# Designing a minibinder against a Larkinella diacylglycerol kinase family enzyme

The target is a diacylglycerol kinase family enzyme from Larkinella.

Target sequence: MKIAQLLHNPGAGDEDHSKKGLMDLIKSEGFDCRYASTEKRDWKELRSDVDFLVVAGGDGTVRRVAKHLLNRKLIEKPYPIALLPSGTANNIAGALRIPVDRPEAVVRSWKADWRKRFDVGLVEGLPKPQFFLESIGYGVFPQLMNEMEDQQEKSTDAPEEKMKVALDVLAGIVQSYEARSCQIEVDGVDHSGNYLLVEVMNTRSIGPNLGLAPAADPGDGQFDIVLVSESQRMGLITYVQNRLKGIEGDFWGTALKGRTVRAKWDGIEMHLDDQLVSTKKPRDIRVMMHEGALSFLGVPD

Starting binder sequence: SWEEEIKKIRKVIRKMIDELRKIEMSEEDREILDKLEKTHNNPSKNESLFIVEILYDLVRELYKKEFGKDFKDD

All structures here are computed models of the binder with its target, so every outcome is a prediction rather than a measurement.

## Helix 2 and the target's Leu74–Ile75 loop

Changing the binder's Lys35 to Leu is predicted to destabilize the complex severely. Lys35, on helix 2, only grazes the target's Leu74 and Ile75, and although leucine might seem a natural partner for them, the mutant has no reliable binding pose. Such marginal contacts do not explain a loss this large.

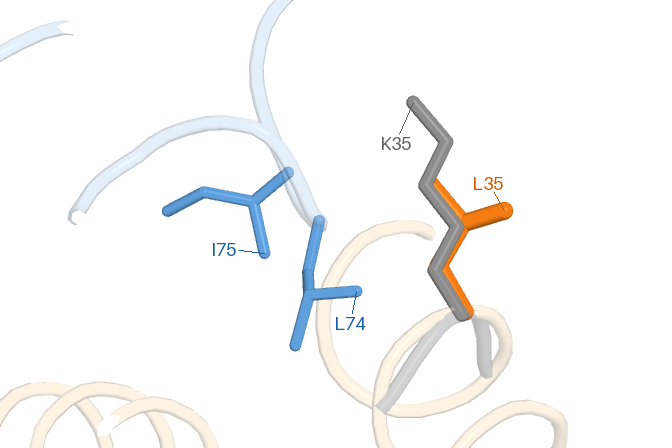
Lys35 to Leu overlaid on the parent's pose near the target's Leu74 and Ile75, with the old side chain gray, the new one orange and target residues blue. Only one of the repeated predictions is pictured each time, with dashes for its possible hydrogen bonds; only those that persist from model to model count as bonds in the text.

Thr39 to Ala, further along binder helix 2, is computed to be favorable. Both side chains rest against the target's Leu74, so the gain involves no new partner. Alanine suits a helix better than β-branched threonine and puts no hydroxyl beside the leucine, either of which could help. Ala39 becomes part of the parent sequence, the best design so far and the base for further mutants.

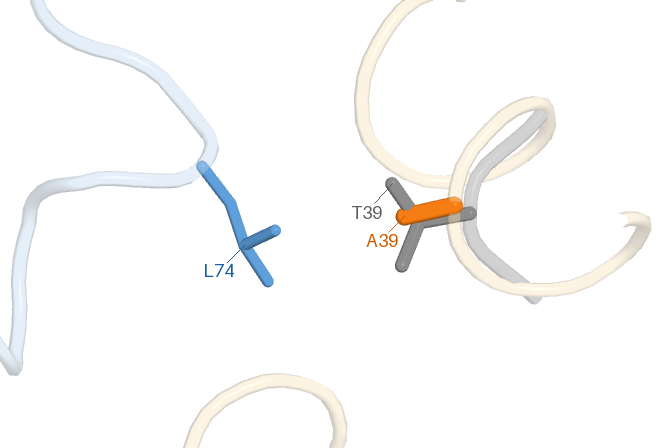
Thr39 to Ala beside the target's Leu74.

## Helix 3 and the surface around the target's Phe131

A mutant combining Leu36 to Phe, Phe50 to Val and Glu61 to Asp is computed to be highly unfavorable. In the parent, binder Leu36 lies against the target's Ile75, binder Phe50 nestles among the target's Leu122, Pro129, Gln130 and Phe131, and binder Glu61 forms a salt bridge with the target's Arg72. The mutant cannot be placed with confidence. Valine would cover much less surface than the phenyl ring, but the three effects cannot be separated.

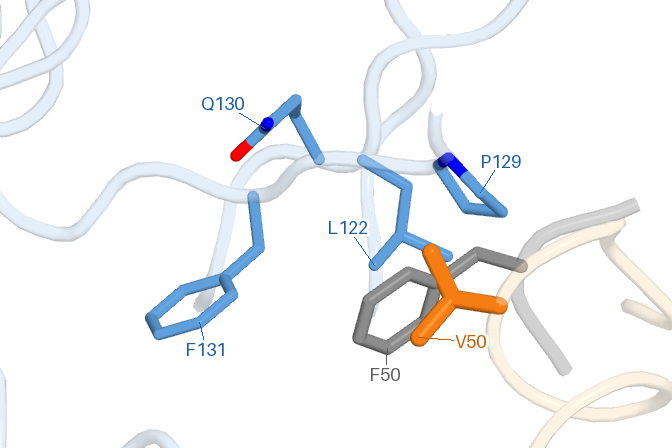
Phe50 to Val with the target's Leu122, Pro129, Gln130 and Phe131.

On its own, Phe50 to Trp is predicted to destabilize the complex. The indole keeps the phenyl ring's partners and also reaches the target's Leu70, but the neighboring binder residue, Ile51, loses touch with the target's His290. The larger ring probably fits only by shifting this end of helix 3, a cost the added contact does not repay.

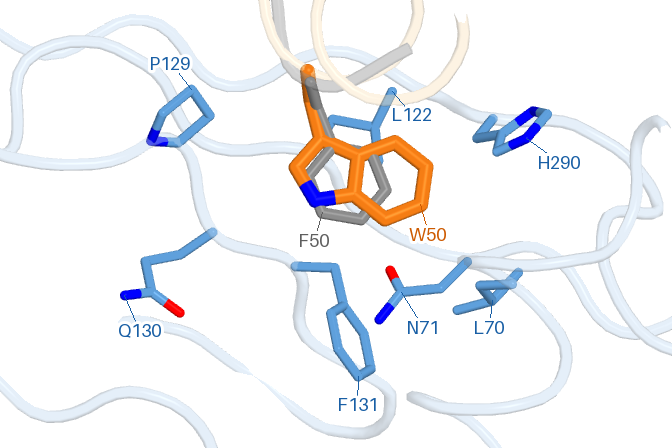
Phe50 to Trp among the target's Leu70, Leu122, Pro129, Phe131 and His290.

Making Leu36 to Met, Phe50 to Tyr and Ile51 to Phe together is predicted to destabilize the complex greatly. Binder Tyr50 retains the old ring's partners, and Phe51 still meets the target's Leu122 and His290. However, binder Met36 only brushes the target's Ile75, and Glu61 loses its salt bridge to the target's Arg72. The damage may therefore be spread across the interface, and no single substitution can be blamed.

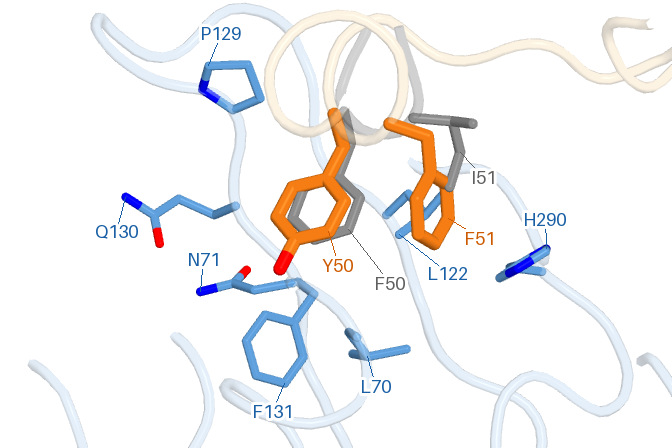
Phe50 to Tyr and Ile51 to Phe with the target's Leu122, Pro129, Phe131 and His290.

## Around the target's Glu124 and Leu74

For Trp2 to Asp, in binder helix 1, the computed effect is strongly unfavorable. The tryptophan spreads over the target's Glu124, Gly125, Arg262 and Arg286, and with aspartate no dependable pose emerges. A short carboxylate presumably cannot replace that broad, flat surface, and it may be repelled by Glu124 despite the arginines nearby.

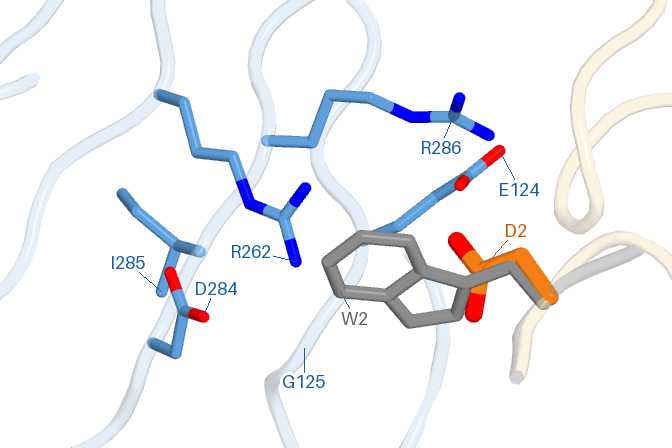
Trp2 to Asp overlaid on the parent's pose, with the target's Glu124, Gly125, Arg262 and Arg286.

Ser48 to Trp is predicted to destabilize the complex sharply. This serine sits in the binder loop just before helix 3 and hydrogen bonds to the target's Glu124. The mutant finds no convincing arrangement on the target, plausibly because the hydroxyl is gone and an indole is too bulky here.

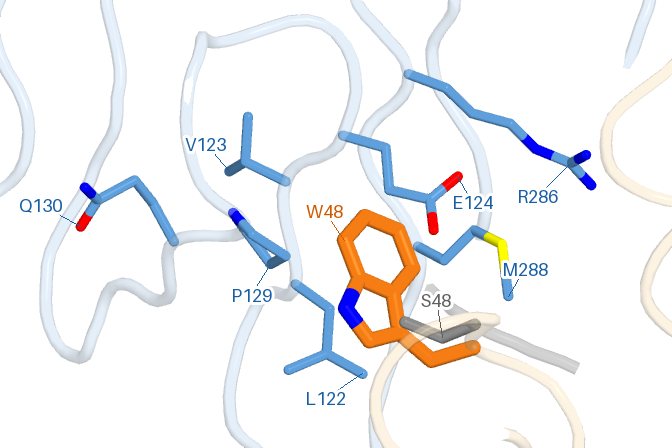
Ser48 to Trp near the target's Leu122, Glu124, Arg286 and Met288.

On binder helix 3, Leu55 to Glu is predicted to stabilize the complex. Glutamate lies against the target's Leu74 just as leucine did, while binder Trp2 loses its contact with the target's Gly125. These contacts offer no clear reason for the gain. Perhaps the site is partly exposed, letting glutamate's methylenes touch the target while its charge stays in water. Glu55 joins Ala39 in the parent sequence.

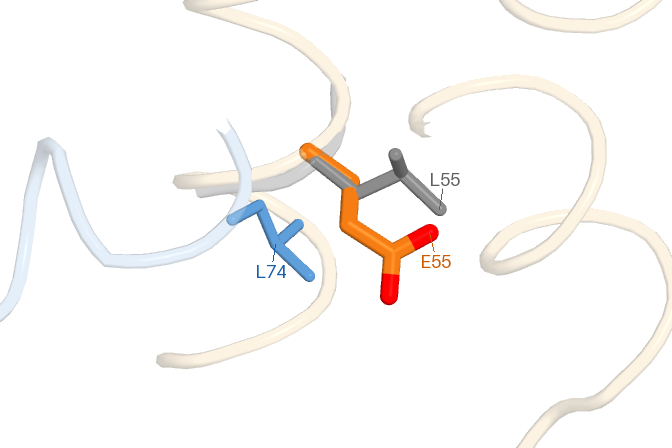
Leu55 to Glu beside the target's Leu74.

The combination of Ile6 to Lys, Lys11 to Asn and Leu49 to Met is computed to be favorable. Binder Ile6 had no lasting contact, whereas Lys6 forms a salt bridge with the target's Glu124, though it also approaches the target's positive Arg286. Binder Met49 keeps the backbone hydrogen bond to Glu124 and the contact with the target's Pro129, but no longer packs against Glu124. Binder position 11 has no steady partner before or after.

Elsewhere, binder Trp2 picks up the target's Gly125 and Asp284, binder Glu3 comes near the like-charged Glu124, and binder Ser48 gives up its hydrogen bond. The new salt bridge is an appealing explanation, but this mutant does not isolate it. All three substitutions enter the parent sequence.

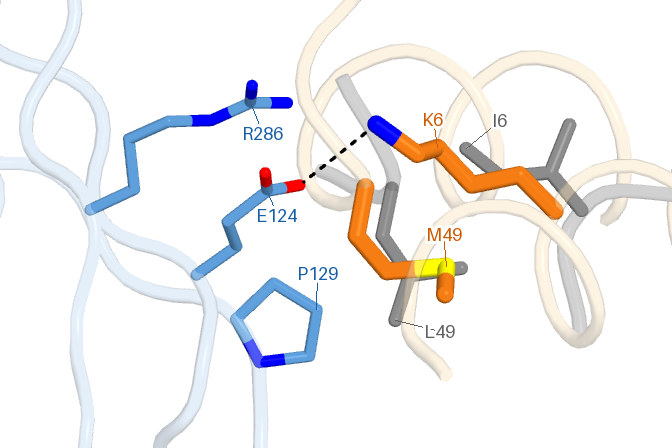
Leu49 to Met and Ile6 to Lys with the target's Glu124, Pro129 and Arg286.

Together, Trp2 to Asn, Met49 to Tyr and Ile54 to Asn are computed to be very unfavorable. In the parent, binder Trp2 covers the target's Glu124, Gly125 and Asp284 through Arg286, Met49 touches the target's Pro129, and Ile54 leans on the target's Asn71. No trustworthy pose remains. Losing the indole was costly by itself with aspartate, which makes it a suspect, though the other substitutions may contribute.

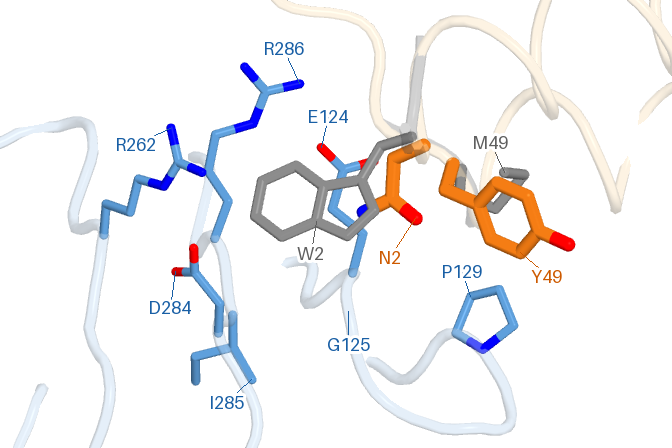
Trp2 to Asn and Met49 to Tyr overlaid on the parent's pose, with the target's Glu124, Gly125, Pro129 and Arg286.

## Helices 2 and 3 and their connecting loop

Ile32 to Val is predicted to leave the stability of the complex essentially unchanged. Either residue on binder helix 2 reaches the target's Ile75, and binder Ser48 gains a contact with the target's Met288. Isoleucine's extra carbon seems dispensable, but with no clear advantage to valine, the parent sequence keeps Ile32.

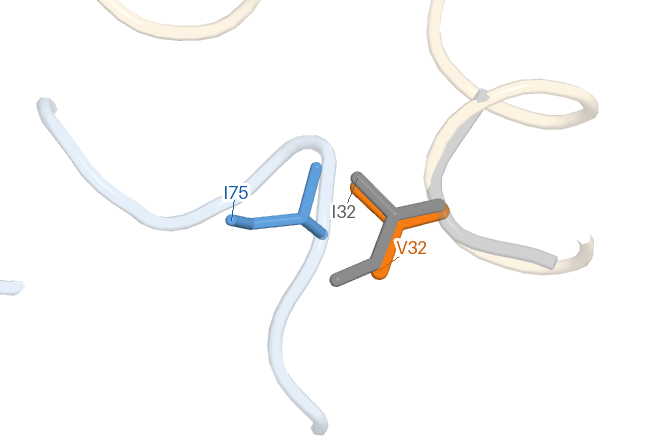
Ile32 to Val beside the target's Ile75.

With Leu36 to Pro, Ser48 to Asp and Phe50 to Met, the prediction is a heavily destabilized complex. The parent's Leu36 sits against the target's Leu74 and Ile75, while its Ser48 and Phe50 both touch the target's Leu122. The mutant's placement is uncertain. Proline could disrupt helix 2, aspartate could repel the target's Glu124, and methionine lacks a flat ring, but their shares of the loss are unknown.

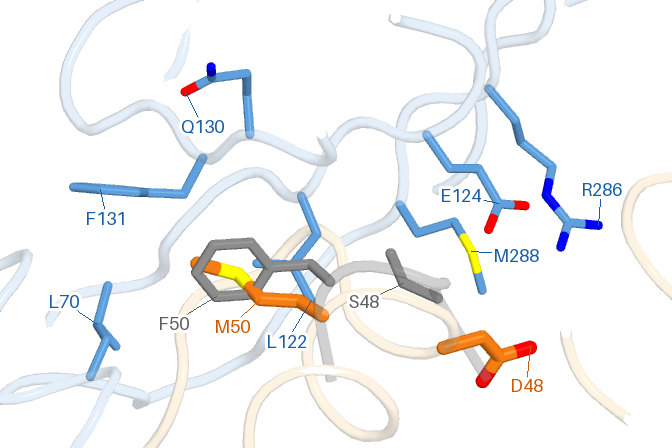
Phe50 to Met and Ser48 to Asp overlaid on the parent's pose, with the target's Leu122, Glu124 and Phe131.

Taken alone, Ser48 to Lys is computed to be strongly unfavorable. The binder's serine tucks against the target's Leu122, and lysine yields no credible pose even with the target's acidic Glu124 nearby. Since tryptophan behaves similarly, limited room is a more likely common cause than charge.

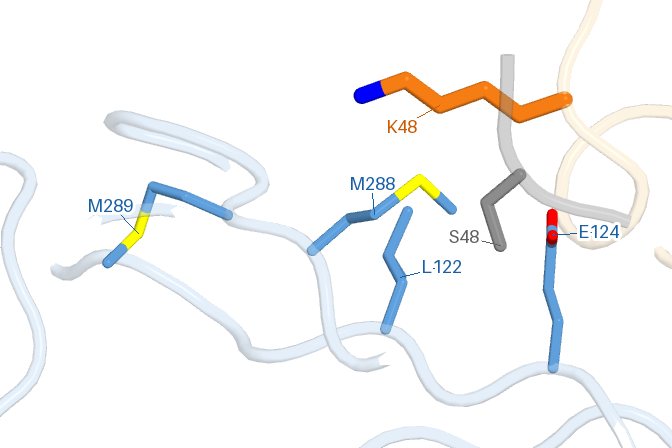
Ser48 to Lys near the target's Leu122, Glu124, Met288 and Met289.

Switching the binder's Glu61 to Arg is predicted to destabilize the complex by a wide margin. The salt bridge with the target's Arg72 gives way to two positive charges side by side. Binder Ile32 also loses the target's Ile75, and binder Ile51 loses the target's His290, suggesting that the repulsion disturbs packing well beyond this site.

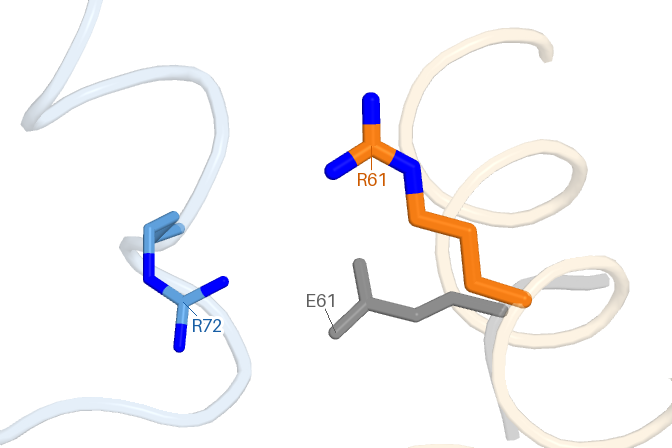
Glu61 to Arg beside the target's Arg72.

The computed result for Phe50 to Asp is highly unfavorable. The binder's ring normally lies among the target's Leu122, Pro129, Gln130 and Phe131, and without it the model settles on no reliable pose. Aspartate likely pays twice, filling less space and bringing a charge into largely nonpolar surroundings.

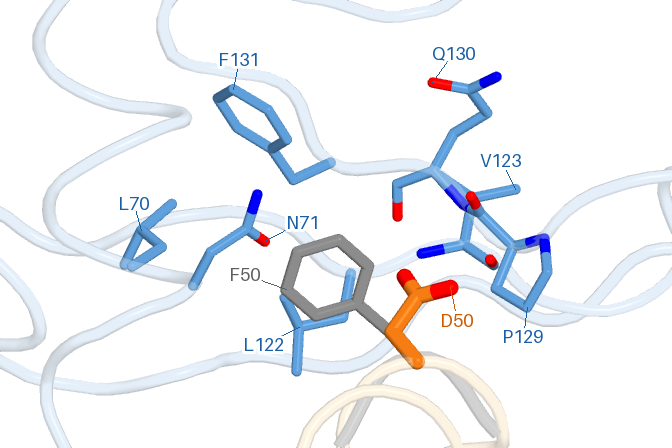
Phe50 to Asp overlaid on the parent's pose, with the target's Leu122, Pro129, Gln130 and Phe131.

## Helix 1 and the target's Glu124 and Arg286

Lys6 to Trp is predicted to destabilize the complex. The salt bridge to the target's Glu124 disappears, and tryptophan finds no steady partner. Binder Glu3 also loses a salt bridge with the target's Arg286, and binder Ser48 leaves the target's Leu122. Relief of the like-charge pairings at binder positions 3 and 6 apparently does not compensate, nor does a new contact between binder Asn46 and the target's Met288. This supports a useful role for Lys6, which stays.

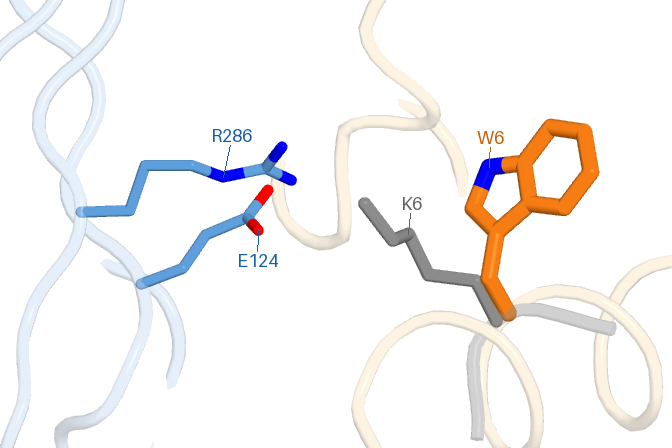
Lys6 to Trp with the target's Glu124 and Arg286.

A mutant carrying Trp2 to Arg, Ser48 to Thr and Met49 to Ile is computed to be severely unfavorable. It alters the binder residues that meet the target's Arg286, Leu122 and Pro129, respectively, and has no well-defined pose. The result fits the sensitivity already seen at binder positions 2 and 48, but does not show whether threonine or isoleucine alone would be tolerated.

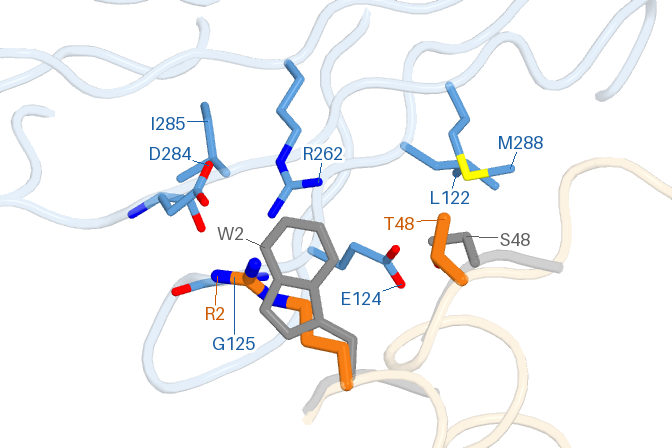
Trp2 to Arg and Ser48 to Thr overlaid on the parent's pose, with the target's Leu122, Glu124, Gly125 and Asp284.

## What this target wants from a binder

The best design carries Ile6 to Lys, Lys11 to Asn, Thr39 to Ala, Leu49 to Met and Leu55 to Glu. Its complex is predicted to be far more stable than the starting one, and its interface is modeled with confidence.

Best binder sequence: SWEEEKKKIRNVIRKMIDELRKIEMSEEDREILDKLEKAHNNPSKNESMFIVEIEYDLVRELYKKEFGKDFKDD

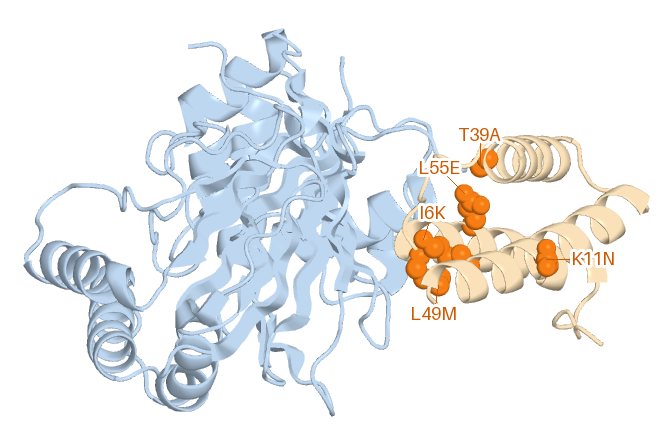
The whole final complex, with the target pale blue, the binder pale orange and side chains that differ from the start as orange spheres.

The predictions favor two aromatic anchors on the binder: Trp2 across the target's Glu124, Gly125 and Asp284 through Arg286, and Phe50 against the target's Leu122 and Pro129 through Phe131. Aspartate is very costly at either site, and at position 50 even tryptophan falls short. Nearby, binder position 48 appears to need a small residue such as serine.

Aliphatic side chains complete the modeled packing. Binder Ile32, Leu36, Ala39 and Leu58 gather around the target's Leu74 and Ile75, with valine acceptable at 32 and alanine preferred to threonine at 39. Binder Met49, Ile51 and Ile54 add contacts, though none is tested alone. The favored charges pair binder Glu61 with the target's Arg72 and binder Lys6 with the target's Glu124, which also hydrogen bonds to the backbone at binder position 49.

The predictions argue against removing either anchor, enlarging binder Ser48 to lysine or tryptophan, and facing the target's Arg72 with a positive charge. They also discourage adding hydrophobicity indiscriminately, since lysine at binder position 35 and glutamate at 55 are both computed to be more favorable than leucine.